The starting design was an 85-residue minibinder set against a copper-binding protein from Polynucleobacter, with its fourth strand paired to a target strand and its second helix lying alongside. No experiments informed this account: all structures and binding outcomes were computed.

Target sequence: MKKFVFGILFLITSLSWAAPDWTKAQIVKVEPERHRIVLKHERIQSIDMDAMTMLFDTAPKLNLKGYKAGDQVRFQVKISDGALEVVALEKAP

Starting design: QYIEVEFPEDISVEEVLEELKAKLKNKKAYIIIRGSKRGGELYVPFDGKLQIFEFEPEDDEEKYRKQVERIVKQAIKLIEKFLSQ

Structure prediction before any mutation:
């Protein structure tokens, strides 16, 4: 009985790992060659930041050439060396 | 340590400036605000990098001031997260 409860707890912790935080935004401007994007974003839960418009650096591996001003997107950020960096970006419905 | 804040002549953010000073008293941090009621930008230079917040046009003086105050408060939170790394 008690051993099965521990197994269930491990599965619960694994499920939380599979749900990364995404933030909805509208693209205001994109600068693909400079790896920068201006986003009018909703609240960013992971860093407790209110909805606003910001310029972000983007990870070099992200290809920005498929995006344009007005696009509805979702994105993820991380804090890297005293800056916010967009590390994931995709079109949103 | 010091805090250097550059405000446009038509923005008054004294209360938020005092909050910034209190939170950053033993650290070096900068906030630079450029713009007017027609919109503008708030810059946070930190460790060789630059974060930029945009604020929107706002004709009402009180709403304009409160928007700038809100963005400065968010900038302070971000600086605190940078310093905690």
């Amino acid at each position: 009985m008690k051993k099965f409860v521990f197994g269930i707890l491990f599965l619960i912790t694994s499920l939380s790992w599979a749900a990364p935080d995404w933030t909805k935004a509208q693209i205001v401007k994109v600068e693909p060659e400079r790896h920068r994007i201006v986003l009018k974003h909703e609240r960013i839960q992971s860093i407790d930041m209110d909805a606003m418009t910001m310029l972000f650096d983007t990870a070099p591996k992200l290809n920005l050439k498929g995006y344009k001003a007005g696009d509805q997107v979702r994105f993820q950020v991380k804090i890297s060396d005293g800056a916010l960096e967009v590390v994931a970006l995709e079109k949103a419905p | 340590q010091y805090i250097e804040v550059e405000f446009p002549e038509d923005i008054s953010v004294e209360e938020v400036l005092e909050e910034l000073k209190a939170k950053l008293k033993n650290k070096k941090a900068y906030i630079i605000i450029r713009g007017s009621k027609r919109g503008g930008e708030l810059y946070v230079p930190f460790d060789g990098k630059l974060q930029i917040f945009e604020f929107e046009p706002e004709d009402d003086e009180e709403k304009y001031r409160k928007q700038v105050e809100r963005i400065v408060k968010q900038a302070i939170k971000l600086i605190e997260k940078f310093l905690s790394q």

Binder Ile52 and Glu54 made the backbone hydrogen bonds to target Leu55 and Thr53, while binder Phe53 rested on target Met49, Met52 and Met54. The helix ran from polar contacts with the target's Asp48–Ala51 loop to packing around its Ile79 and Leu84. Each candidate was compared with the parent, the best design up to that point, and all replacements refer to the binder.

F82Y/Q85H changed the end of the helix and the residue beyond it. Binder Phe82 had touched target Ile79, Gly82 and Ala83, and binder Gln85 had touched that same Ile79. The candidate underperformed badly in silico and had no reliable pose. An added hydroxyl may have suited this nonpolar patch poorly, but the two replacements could not be judged separately.

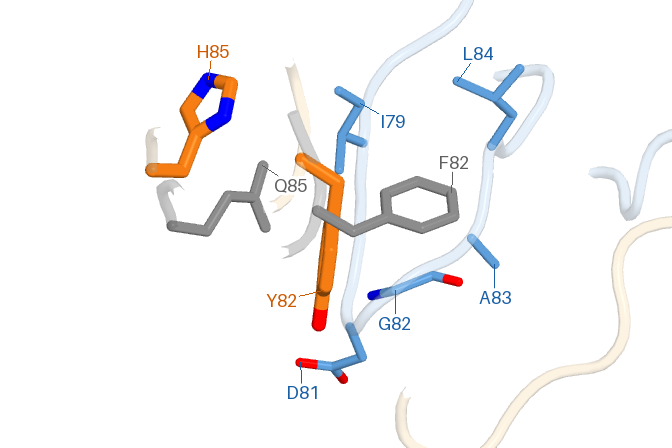
F82Y/Q85H laid onto the parent's pose near target Ile79, Gly82 and Ala83, with old side chains gray, new ones orange and target residues blue. Only one of the repeated predictions is pictured each time, with dashes for its possible hydrogen bonds; some don't hold up in repeat predictions, and the text doesn't count them.

K81L replaced a helix lysine that lay against target Ile47 and Ile79. In silico it performed about level with the parent, which was retained. Leucine kept both contacts, suggesting that the lysine's hydrocarbon stem had been doing similar work.

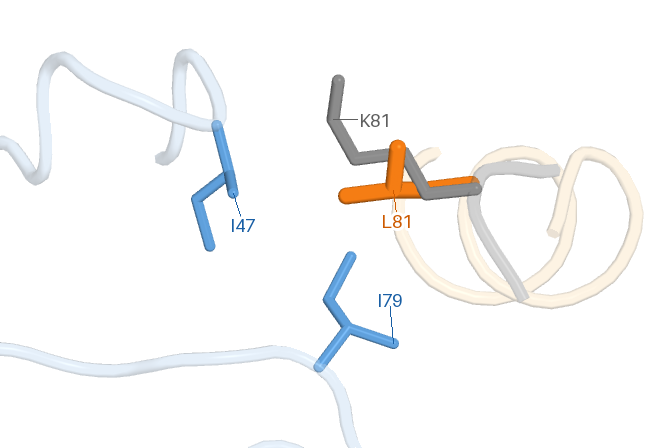
K81L beside target Ile47 and Ile79.

I52L altered a strand residue that both packed on target Leu55 and hydrogen-bonded to its backbone. It underperformed in silico, and no dependable pose emerged. Isoleucine branches next to the backbone and favors strands more than leucine does, so the exchange may have loosened the pairing.

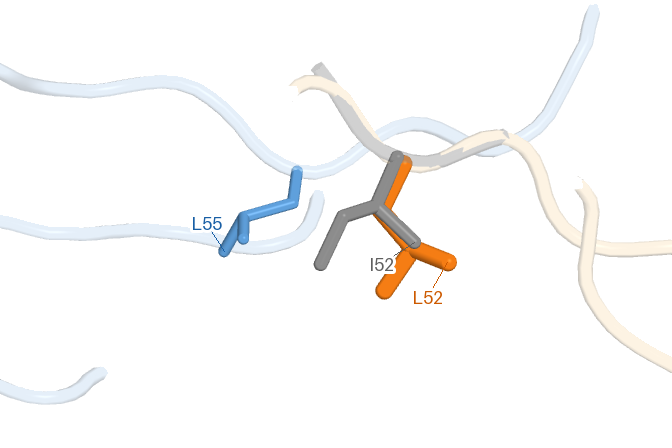
I52L beside target Leu55.

D47R/Q74E combined a loop change with a helix change. Binder Asp47 had only grazed target Asp81, whereas binder Gln74 had packed on target Asp50 and Met52 and hydrogen-bonded to the Asp50 backbone. The pair outperformed the starting design in silico and became the parent. Binder Arg47 found no steady partner, while Glu74 kept the glutamine's contacts and added target Met49, despite lying near the like charge of Asp50. Removing an acid near target Asp81 may have helped, as may the extra packing, but neither replacement was isolated.

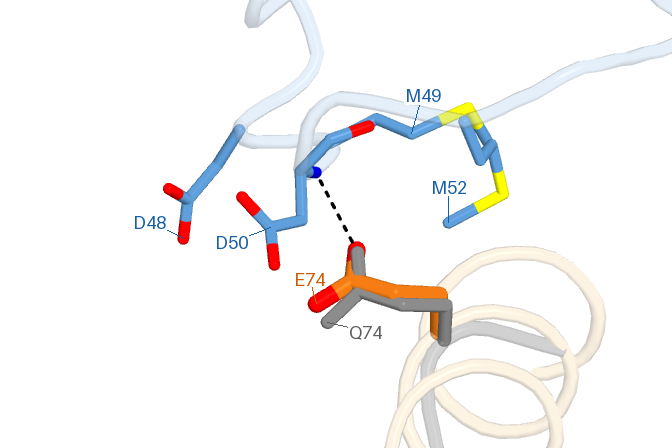
Q74E beside target Asp48, Met49, Asp50 and Met52.

E74R/L78I exchanged that glutamate along with binder Leu78, which sat on target Met49 and Leu84. The result fell far below the parent in silico, with no trustworthy placement. Arginine may have been too long for the site, or isoleucine the wrong shape for the helix face.

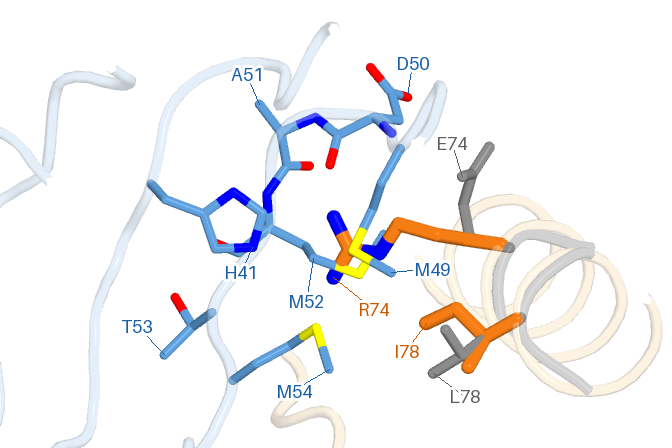
E74R/L78I laid onto the parent's pose near target Met49, Asp50 and Met52.

Q51W enlarged a strand residue that lightly brushed target Met54, Leu55, Ala83 and Leu84. It underperformed by a wide margin in silico. The tryptophan packed on target Met54 and hydrogen-bonded to the backbone of target Gly82, which binder Arg47 now also touched. However, binder Lys81 and Gln85 both lost target Ile79, as though the bulky ring had pushed the helix end away.

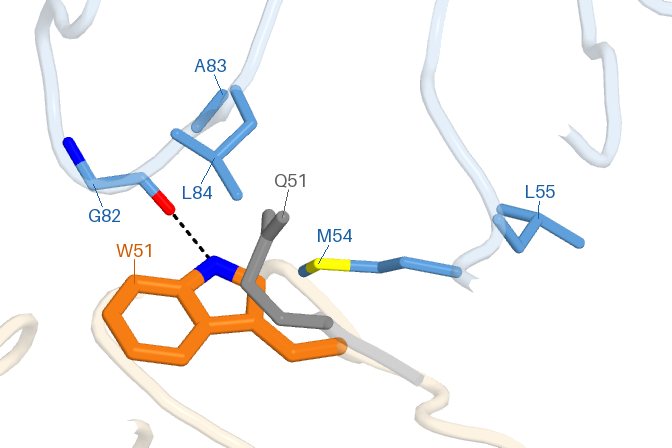
Q51W among target Met54, Leu55, Gly82, Ala83 and Leu84.

R70L/F82Y replaced binder Arg70, a hydrogen-bond donor to the backbone of target Ala51, and binder Phe82, which covered target Ile79, Gly82 and Ala83. In silico, the candidate greatly underperformed, and its position was uncertain. Leucine's side chain could not supply that bond, and tyrosine was again suspect, though it was never tested alone.

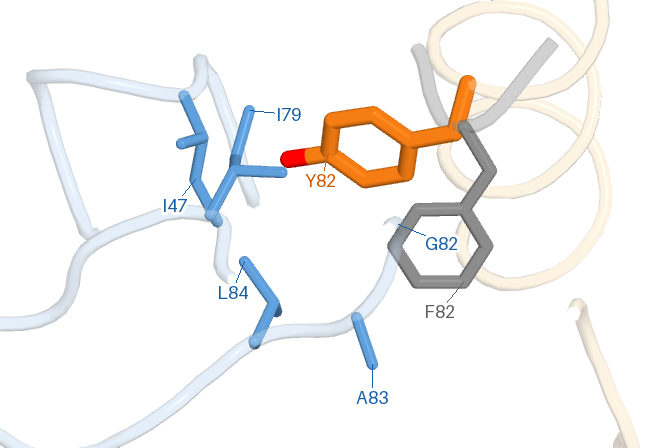
F82Y beside target Ile79, Gly82 and Ala83.

E74K reversed the charge of the helix residue touching target Met49, Asp50 and Met52. It heavily underperformed the parent in silico and yielded no credible pose. Although a positive charge might have seemed a natural partner for target Asp50, the shape and backbone hydrogen bonding shared by glutamate and glutamine probably mattered more.

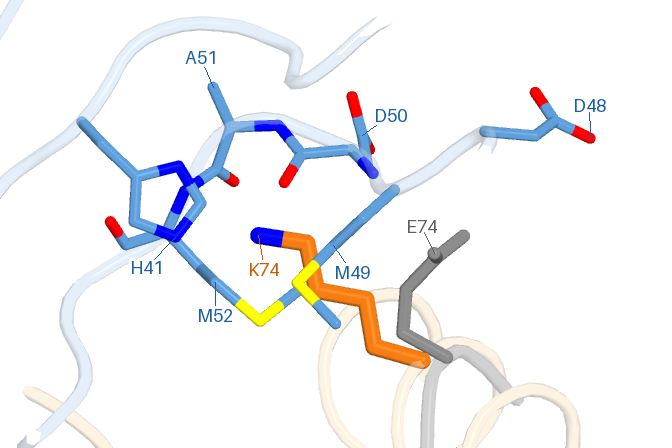
E74K laid onto the parent's pose near target Asp48, Met49, Asp50 and Met52.

E54I changed the strand residue that packed on target Thr53 and paired with its backbone. This candidate outperformed the parent in silico and took its place. Isoleucine preserved both interactions and also reached target Val38. A branched, nonpolar side chain plausibly steadied the strand while covering more of the target's sheet.

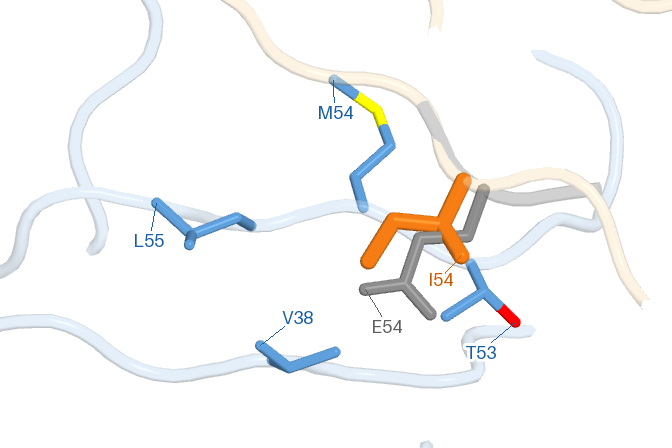
E54I beside target Val38 and Thr53.

F46L/E74Q shrank binder Phe46, which rested on target Gly82, and restored glutamine where binder Glu74 met target Asp50 and Met52. Together they underperformed sharply in silico, leaving the pose unresolved. Glutamine had been compatible with the starting pose, so suspicion fell on the lost aromatic ring, without proof.

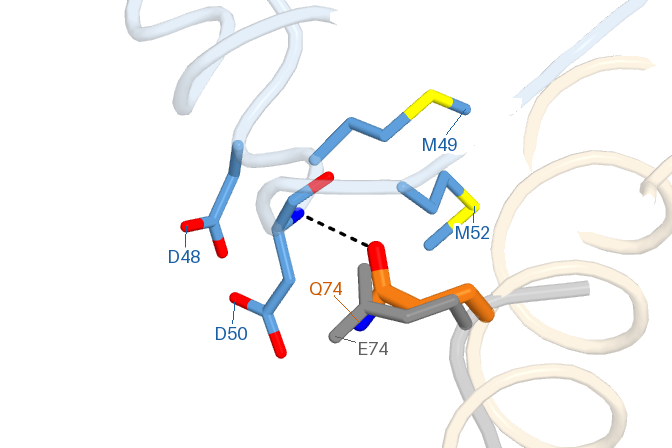
E74Q beside target Asp48, Met49, Asp50 and Met52.

F55L trimmed a strand residue that had no persistent contact with the target. The candidate severely underperformed in silico and could not be placed reliably. Interface contacts did not explain this, although the ring may have supported the binder's own fold.

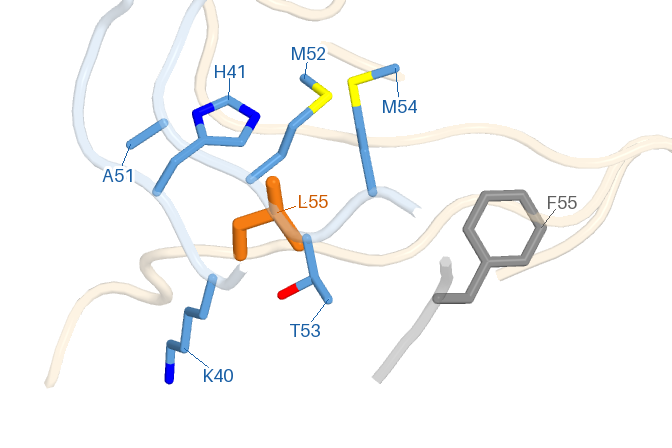
F55L laid onto the parent's pose near target Met52, Thr53 and Met54.

F46R put a charged side chain in place of the ring lying on target Gly82. In silico it trailed the parent by a long way and lacked a convincing pose. Glycine leaves the backbone exposed, and a flat, nonpolar ring probably covered it better than a flexible arginine could.

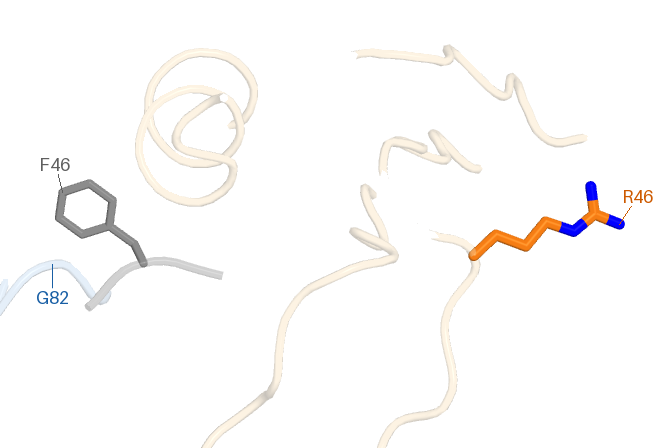
F46R laid onto the parent's pose at target Gly82.

K81L was tried again, on a parent now carrying D47R/E54I/Q74E, where the lysine still touched target Ile47 and Ile79. This time it outperformed in silico and was carried forward. Leucine held the same two contacts, while binder Arg47 gained a salt bridge to target Asp81 and binder Gln51 lost target Ala83. Leucine suited the two isoleucines chemically, but its earlier neutral result suggested that the benefit depended on the rest of the binder.

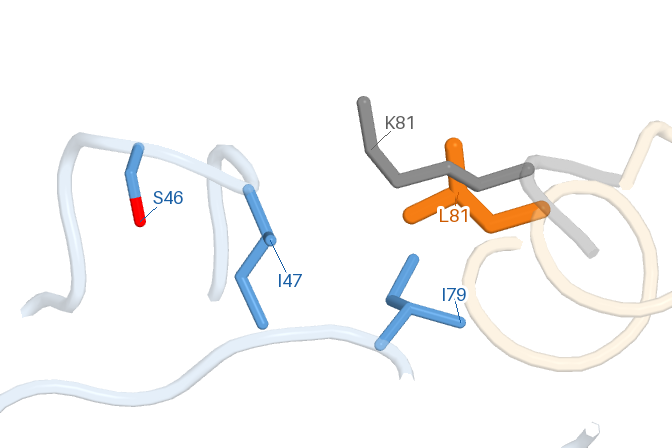
K81L beside target Ser46, Ile47 and Ile79.

E74V shortened the residue that packed on target Asp50 and Met52 and bonded to the Asp50 backbone. A large underperformance followed in silico. Valine touched target Met49 and Met52 but no longer Asp50. Binder Phe53 also lost target Met49, and binder Arg47 lost its salt bridge. Relieving the like-charge pairing apparently could not make up for the missing hydrogen bond and reach.

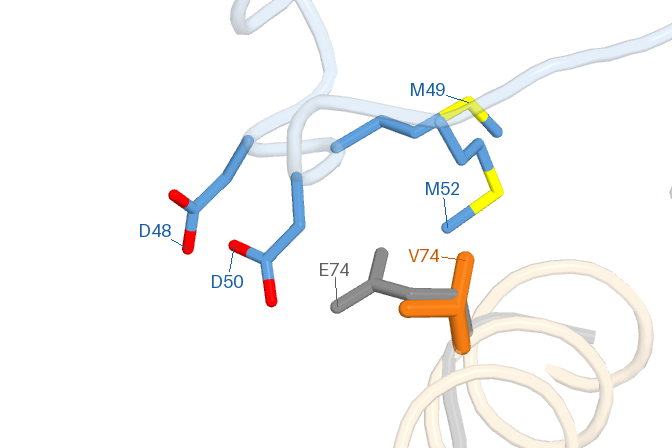
E74V beside target Met49, Asp50 and Met52.

I54E returned glutamate to the strand position where isoleucine touched target Val38 and Thr53. The reversal underperformed in silico. Pairing and packing with target Thr53 survived, but the Val38 contact and binder Arg47's salt bridge disappeared, supporting the inference that a branched hydrophobe fitted better here.

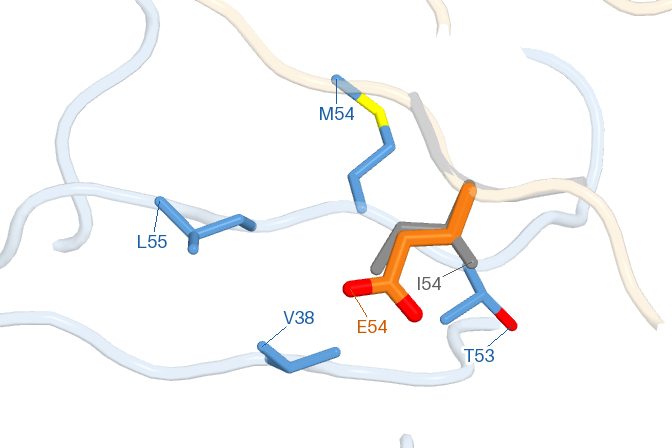
I54E beside target Val38 and Thr53.

K49W replaced a strand lysine that leaned on target Ala83. Against the parent, it underperformed in silico. Tryptophan covered target Gly82 as well as Ala83, but binder Gln51 lost a hydrogen bond it had been making to the backbone of target Leu84. The added bulk may have disturbed its neighbor's fit.

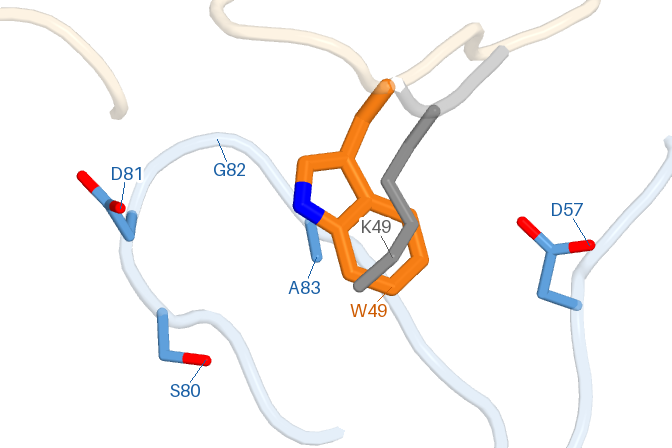
K49W near target Asp57, Gly82 and Ala83.

F82L reduced the helix side chain lying on target Ile79, Gly82 and Ala83. It outperformed in silico and became the new parent. Leucine kept all three contacts, and binder Arg47, Lys49 and Leu50 gained packing on target Gly82, Asp57 and Arg36, respectively. The smaller residue may have let the binder settle closer. Binder Arg47's salt bridge to target Asp81 was lost, so that bridge appeared dispensable.

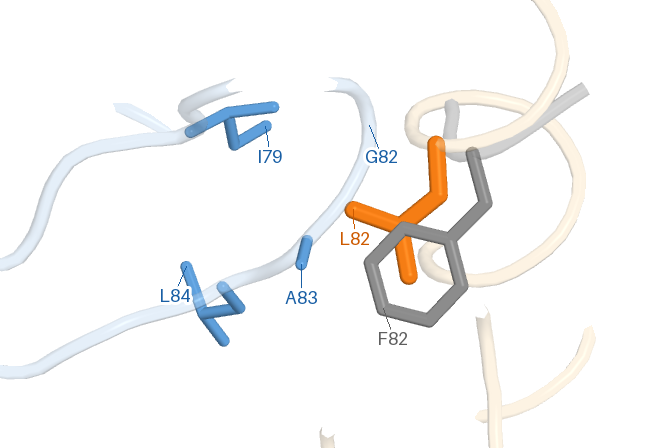
F82L beside target Ile79, Gly82, Ala83 and Leu84.

L42I/F46R changed two residues of the binder's third strand: Leu42, which had no lasting target contact, and Phe46, which lay on target Gly82. The combination underperformed drastically in silico, with no settled pose. F46R had done likewise alone on an earlier parent and could account for the result, leaving the effect of L42I unknown.

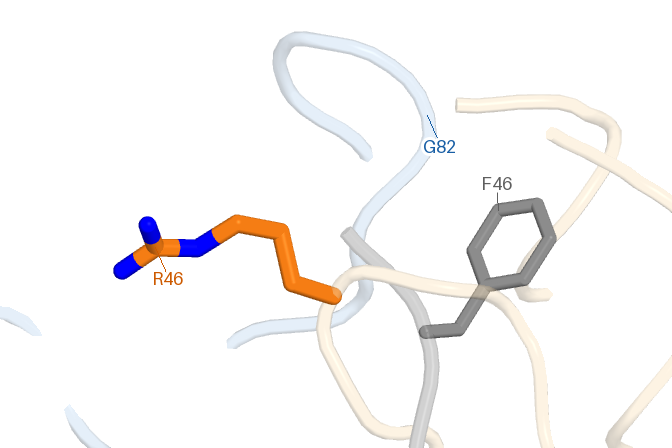
F46R laid onto the parent's pose at target Gly82.

S12N altered a loop residue that made no regular contact with the target. It matched the parent in silico, or nearly so, and was not kept. Asparagine also stayed clear of the target, consistent with a mild polar exchange outside the interface.

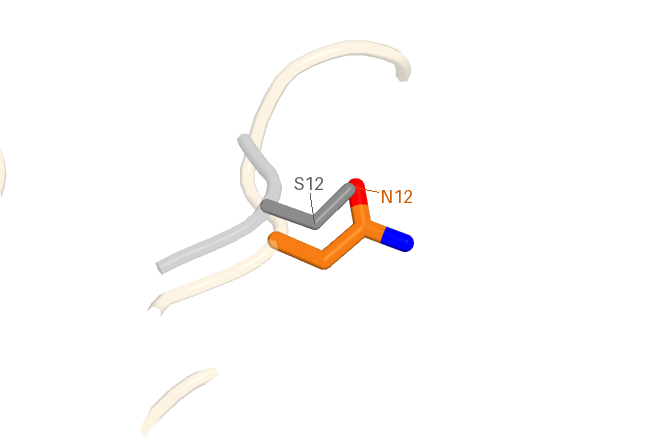
S12N, with no target residue close enough to be drawn.

The best design overall carried D47R/E54I/Q74E/K81L/F82L. It far outperformed the starting design in silico, and its interface was predicted with confidence.

Final design: QYIEVEFPEDISVEEVLEELKAKLKNKKAYIIIRGSKRGGELYVPFRGKLQIFIFEPEDDEEKYRKQVERIVKEAIKLIELLLSQ

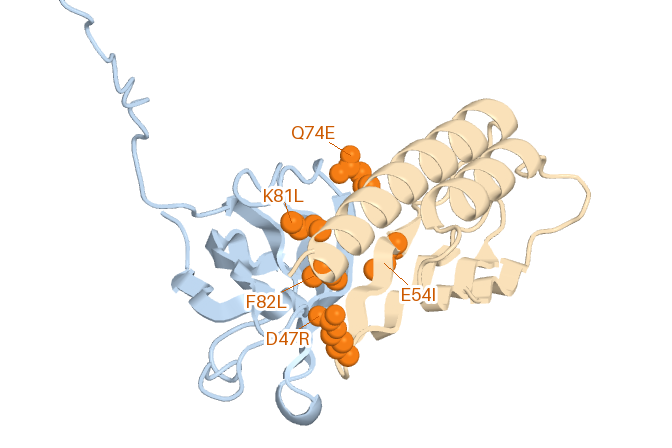
The whole final complex, with the target pale blue, the binder pale orange and side chains that differ from the start shown as orange spheres.

The predictions favored a binder that paired its backbone with target Thr53 and Leu55, using isoleucine at binder positions 52 and 54. Ile54 was preferred to glutamate, although its contact with target Val38 was not evident in the final model. Between the isoleucines, binder Phe53, which was never varied, covered the three target methionines. Along the helix, leucines at binder positions 78, 81 and 82 met the nonpolar surface of target Ile47, Met49, Ile79, Ala83 and Leu84, while binder Phe46 supplied a flat ring for target Gly82.

At the target's acidic loop, the models favored polar side chains in particular places. Binder Arg70 and Lys77 formed salt bridges with target Asp50 and Asp48, respectively, but binder position 74 suited glutamate, or the original glutamine, hydrogen-bonded to the Asp50 backbone. Nearer the other end of the site, binder Arg47 and Gln51 bonded to the backbones of target Asp81 and Leu84, and binder Lys49 formed a salt bridge with target Glu85.

The predictions argued against lysine or valine at binder position 74, tryptophan at 49 or 51, arginine at 46, and leucine at 52 or 55. Tyrosine at 82 and arginine at 74 were also doubtful, though each was seen only alongside another replacement. Overall, the computed results favored compact nonpolar side chains and preserved backbone hydrogen bonds over added bulk or simple charge matching.